# Minibinder mutations against a bacterial response regulatory domain-containing protein

Target sequence: MEKALSTGIERILFVDDEMLLVTLGKQMLEPLGYEVTTRTSSIEALELFKAHPNRFDLVMTDMTMPNLPGDELALKIAEIRPGIPVILCTGFSHKITEEKAKEMGINAFLLKPILKGVMAETVRRVLDEKD

Starting minibinder: MEYLRFYEERARRYLKSPEDAREFMRLFLIEFYAKGLIKTEEDREEFLREIKEFVKEQGKLSDEDIDETVEEVEDIAENSEDPSEELLELLREQ

Predicted complex (target, then binder):
Amino acid sequence: MEKALSTGIERILFVDDEMLLVTLGKQMLEPLGYEVTTRTSSIEALELFKAHPNRFDLVMTDMTMPNLPGDELALKIAEIRPGIPVILCTGFSHKITEEKAKEMGINAFLLKPILKGVMAETVRRVLDEKD
Amino acid sequence: MEYLRFYEERARRYLKSPEDAREFMRLFLIEFYAKGLIKTEEDREEFLREIKEFVKEQGKLSDEDIDETVEEVEDIAENSEDPSEELLELLREQ
């Protein structure tokens, strides 16, 4: 029996400009019980969020994306729905500080690659801390 | 690679088993494949060397297991008729 991973039922918007990576994110999170909606365009993700601002409980987004980077997406989503939890997934070649994260209202930064166990733990923690 | 040094601070906490180390290698290599971040064969070889050395230093996988993991991801990425699906399946089998 594999070690128990944290689970949930919440609705997640998962954004990464690569189809393989949004599919991977869905593959990791859906077996944990979450409802996962994916987008490969940060602009389309924002348009979806504007159309349905109460449809999601958490936004997970890659940092480096064309047109609208993940930190800017997070700020725009927070303008629409203040207090929504956001996890920013950051790749190599960029360092980020907790001070910068707090100024942006981002609830967690995850360093890629994100192991399934780390993903499960972090998602559960961020969702539990929002209230 | 400078990024791996930052990940090293977390490696003890995250890379506790051979399974964790193999998952890390697969995910890291798949990320590089997906994002197209390596432009030349020379840069590719150097990145692969750095990844192998990083994982070797964690002490969770043999040299043979490390080489085999790199070869499996590279073969899928370069030679498969459907690389994305095969890479996703590789991660499901963990």

All structures and binding effects described here are computed predictions, and none has been measured.

## Design 1: L15->V

Predicted binding is much weaker with L15->V, so the starting design remains the running best. Binder L15 sits in a loop and grazes target L115, whereas the shorter valine makes no lasting contact. Binder Y3 also loses its packing against target K112, while binder Y7 gains a hydrogen bond to that residue's backbone. The penalty seems large for these shifts, so leucine may also support the loop's shape.

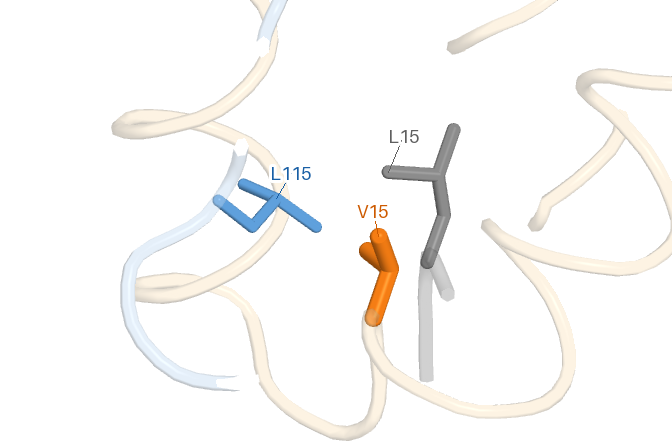
L15->V beside target L115, with the old side chain in gray, the new one in orange and the target in blue. In every panel, a dashed line is a polar contact in that particular model; a bond that most other predictions lack is treated as absent in the text.

## Design 2: F6->P

F6->P in helix 1 ranks worse and is dropped. Proline rests against target L111, which phenylalanine only brushes, and binder Y7 gains contacts with target F92 and K112. However, binder Y3 loses its hold on target G91 and K112. Proline lacks a backbone NH and may distort the turn that positions Y3.

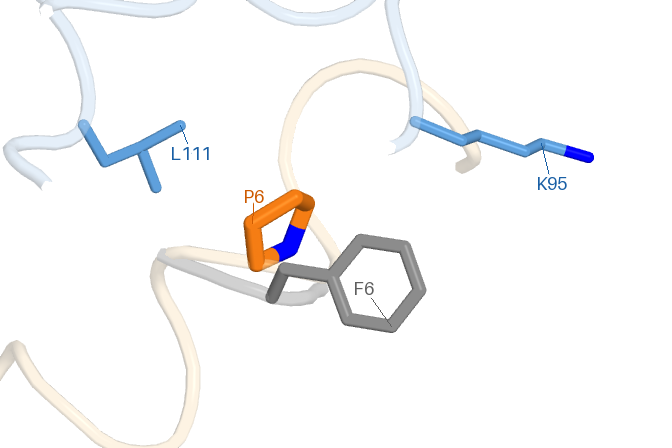
F6->P with target K95 and L111.

## Design 3: L27->E

Computed binding goes down sharply with L27->E, and leucine stays. From helix 2, binder L27 nestles among target M28, P113 and L115. With glutamate, the complex cannot be modelled reliably, so its contacts are unknown. The likely cause is the cost of burying a charge in this nonpolar patch.

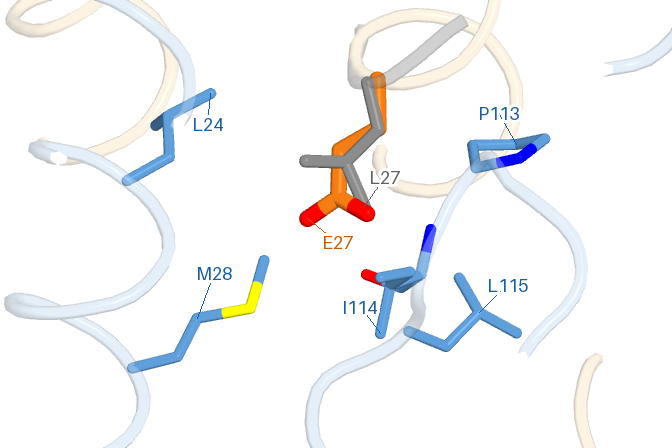
L27->E with target L24, M28, P113, I114 and L115.

## Design 4: L87->I

L87->I in helix 5 is predicted to impair binding and is set aside. Both side chains only skim target L20, but with isoleucine, binder A34 loses contact with that leucine. Branching closer to the backbone may shift the neighboring helices.

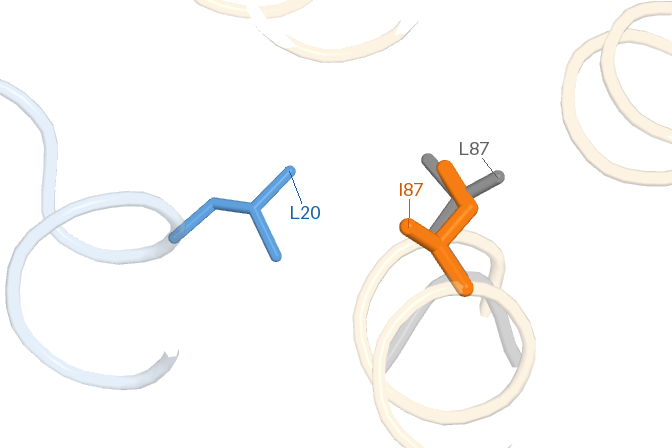
L87->I near target L20.

## Design 5: K35->R

K35->R leaves predicted binding about the same, so lysine is retained. Either residue at this helix 2 position forms salt bridges with target D16, D17 and D62, touches E18 and lies near the like charge of K112. Arginine gives up contact with target L21, which binder E31 picks up. The shared positive charge appears to matter more than the shape.

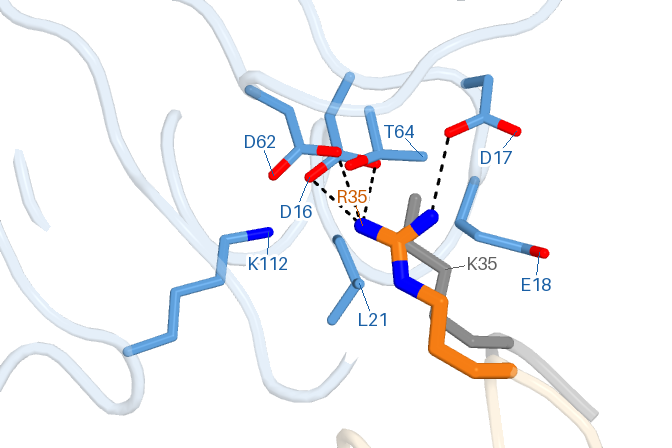
K35->R among target D16, D17, E18, L21, D62 and K112.

## Design 6: L37->R

The loop mutation L37->R ranks level with the running best and is not adopted. Arginine preserves leucine's contact with target F92, plausibly because its long side chain can also lie along an aromatic ring. Binder Y3 and F6 gain contact with target H94, without a net predicted benefit.

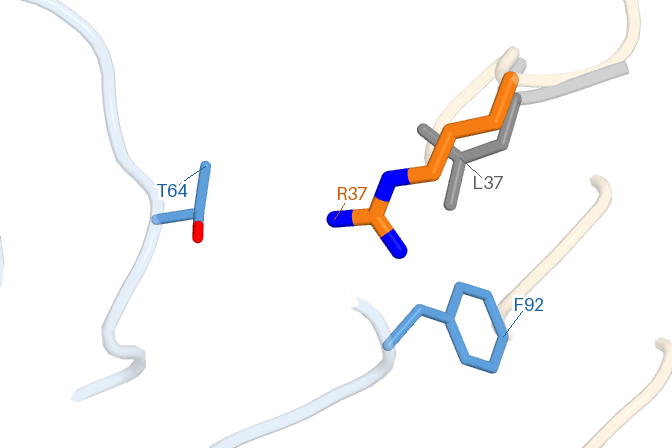
L37->R with target T64 and F92.

## Design 7: F47->I

Computed binding goes up with F47->I, and this design becomes the running best. Neither residue at this helix 3 position touches the target consistently, so the contacts do not explain the gain. A change in the binder's internal packing is one possibility.

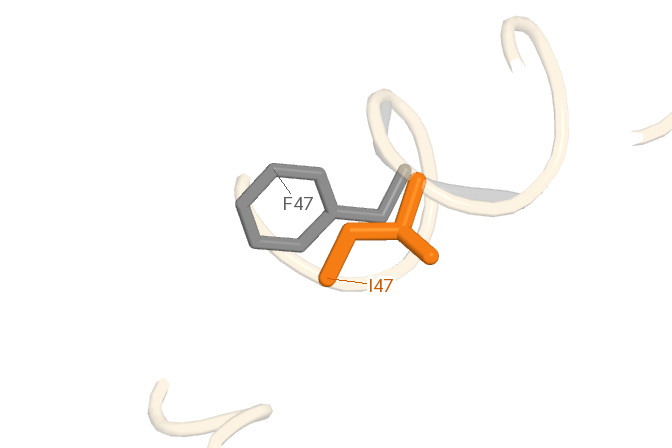
F47->I, with no target residue close enough to draw.

## Design 8: S84->D

S84->D is computed to be favorable and joins F47->I in the running best. Serine in helix 5 hardly reaches target L20, while aspartate sits against it. No new salt bridge appears, so the benefit may come from the larger side chain fitting more closely, or from an effect on the helix itself.

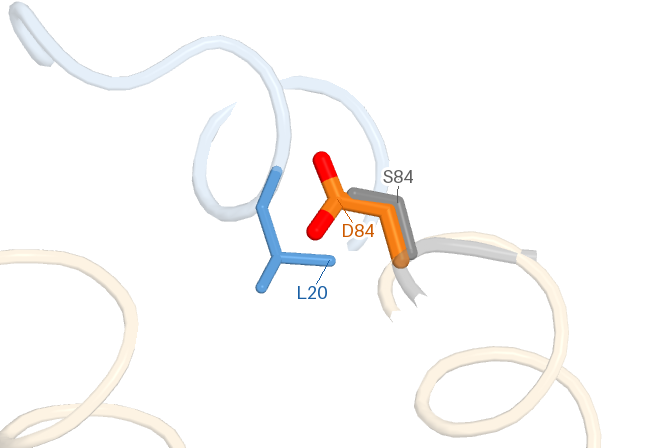
S84->D beside target L20.

## Design 9: F6->P

On the background of F47->I and S84->D, F6->P makes little difference to predicted binding and is not kept. Both residues only graze target L111. Binder Y3 loses its hydrogen bond to the target T90 backbone and its contacts with G91 and L111, while binder Y7 gains hydrogen bonds to the backbone of target L111 and K112. Unlike in design 2, Y3 holds on to K112, which may be why proline is tolerated here.

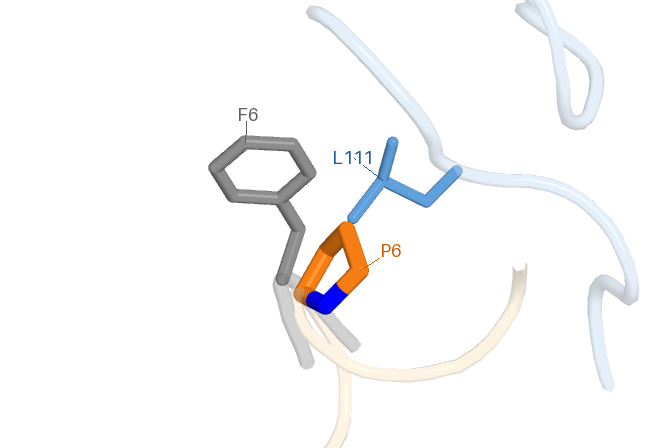
F6->P next to target L111.

## Design 10: R26->I

R26->I in helix 2 is computed to be neutral, and arginine stays. Neither side chain engages the target steadily, which fits the indifference to losing a charge. The neighboring binder L27 gains contact with target L24, to no evident effect.

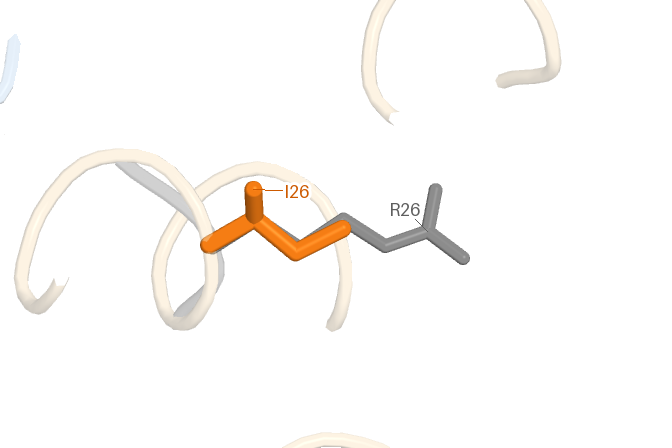
R26->I, with no target residue within drawing range.

## Design 11: Y14->F

Predicted binding is weaker with Y14->F, so tyrosine is retained in helix 1. Both rings lean on target V118. Elsewhere, binder F6 gains contact with target L111, and binder Y3 loses its hydrogen bond to the target T90 backbone. Removing the hydroxyl may subtly reseat the helix, though the local contacts do not show why.

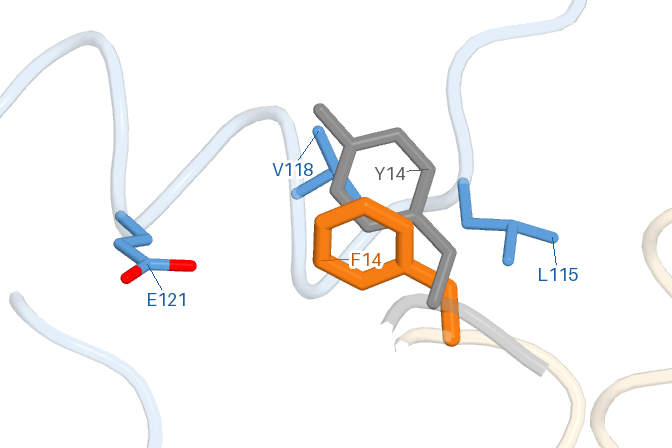
Y14->F with target L115, V118 and E121.

## Design 12: L88->Y

L88->Y ranks far worse and is discarded. Leucine in helix 5 fits against target L20, T23, L24 and Q27. Tyrosine still touches T23 and hydrogen-bonds to Q27, but loses L20 and L24. Binder Y33 and A34 also come away from target L20 as binder L87 moves onto it, and binder Y3 loses its bond to target T90. The bulky ring probably cannot fit leucine's space and displaces its neighbors.

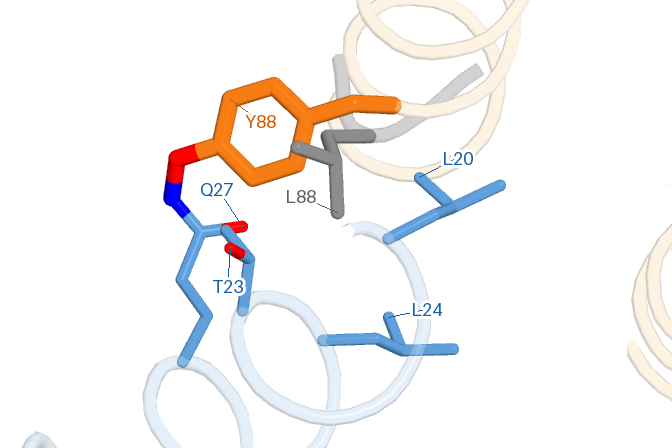
L88->Y facing target L20, T23, L24 and Q27.

## Design 13: E71->D

Computed binding holds steady with E71->D, leaving the running best unchanged. The mutation shortens a helix 4 side chain while preserving its charge, and neither version has a persistent contact with the target.

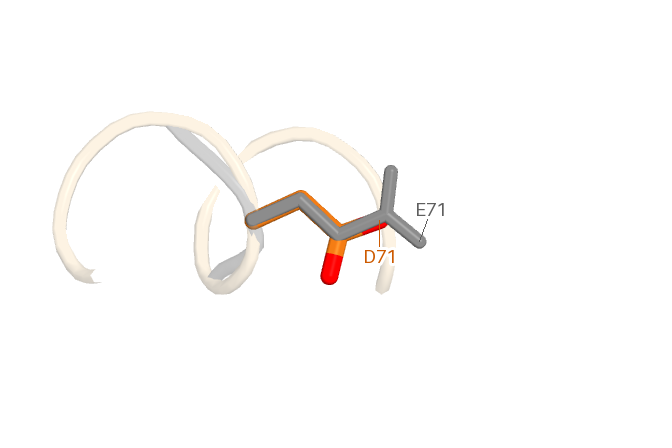
E71->D, with no target residue near enough to show.

## Design 14: R92->M

R92->M in helix 5 is computed to be unfavorable and is not carried forward. Arginine both touches and hydrogen-bonds to target Q27, whereas methionine, with no side-chain donor, only touches it. Binder L88 also loses its packing and backbone hydrogen bond with Q27. This suggests that arginine holds the glutamine in place for L88.

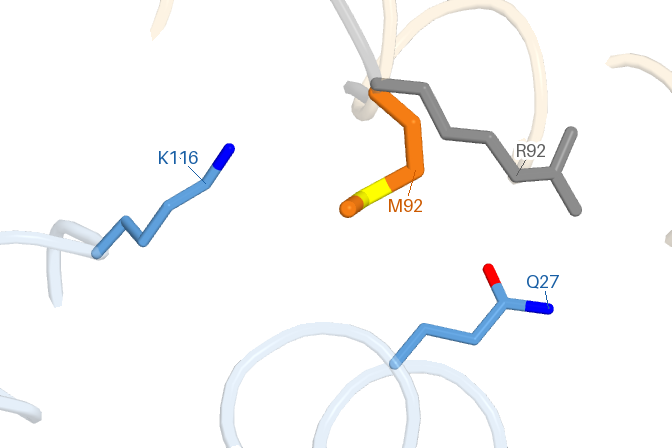
R92->M with target Q27 and K116.

## Design 15: F24->V

F24->V is predicted to impair binding severely, so phenylalanine stays. Its ring extends from helix 2 across target P113 and L115, while valine reaches only L115. Binder E23 loses its hydrogen bond to the target K116 backbone, and binder E31 loses contact with target F92. New contacts from binder Y14 to target G117 and E121 do not compensate. Valine likely leaves a gap in the middle of the interface.

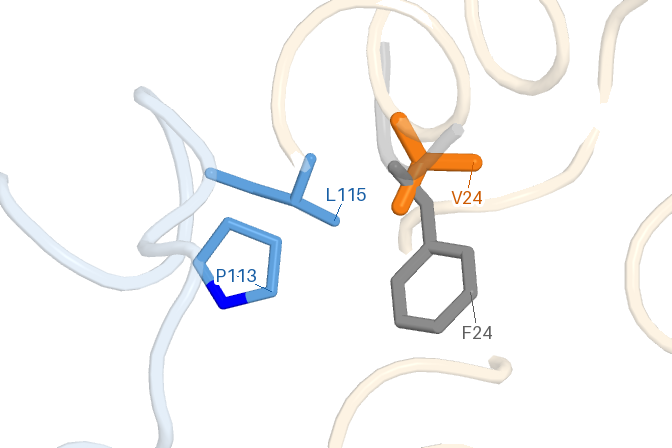
F24->V beside target P113 and L115.

## Design 16: F28->I

With F28->I, the design ranks about the same, and the mutation is not adopted. Isoleucine in helix 2 reaches target F92 and P113 just as phenylalanine does, suggesting that nonpolar bulk is enough here without an aromatic ring.

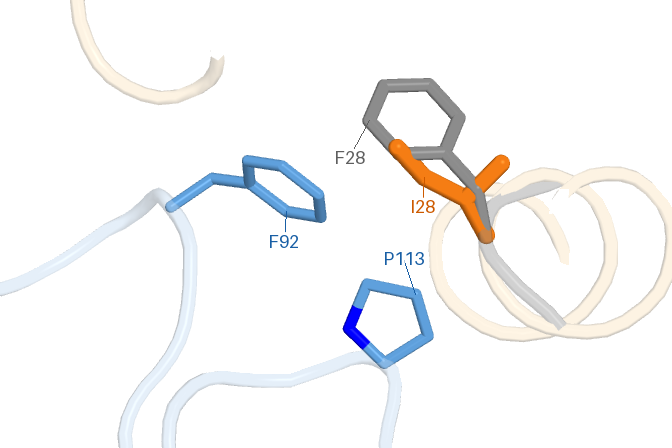
F28->I with target F92 and P113.

## What this target wants from a binder

The overall best is design 8, which carries F47->I and S84->D. Its predicted binding is much stronger than that of the starting design, and its interface is modelled with confidence.

Final sequence: MEYLRFYEERARRYLKSPEDAREFMRLFLIEFYAKGLIKTEEDREEILREIKEFVKEQGKLSDEDIDETVEEVEDIAENSEDPDEELLELLREQ

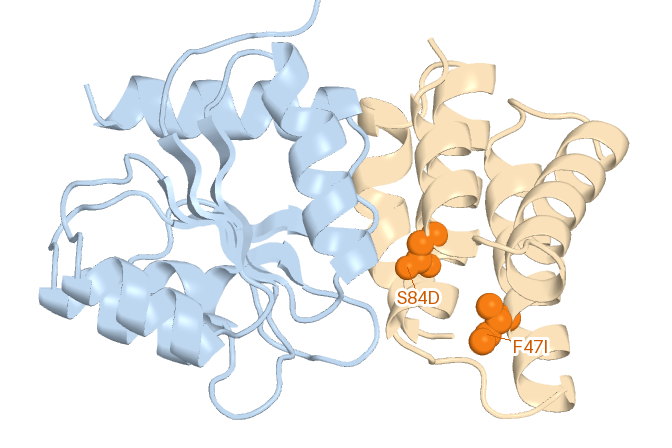
The final complex, with the target in pale blue, the binder in pale orange and the side chains changed by F47->I and S84->D as orange spheres.

The predictions favor a nonpolar center, with binder F24, L27 and F28 together covering target M28, F92, P113 and L115. Position 24 appears to need a large side chain and position 27 a hydrophobic one, while position 28 accepts phenylalanine or isoleucine. Nearby, leucine is preferred to valine at binder position 15, and tyrosine to phenylalanine at 14. Binder Y3 and Y7 add packing and hydrogen bonds to the target backbone, although neither is tested directly.

Along the target helix bearing L20, L24 and Q27, the predictions favor binder leucines at 87 and 88, aspartate at 84 and a hydrogen-bonding arginine at 92. The acidic cluster of target D16, D17 and D62 pairs with either lysine or arginine at binder position 35. Away from the interface, isoleucine is favored at 47, while the mutations tried at 26 and 71 make little difference.

The changes to avoid in the binder, by these predictions, are above all a negative charge at 27, a side chain as short as valine at 15 or 24, and a bulky ring at 88.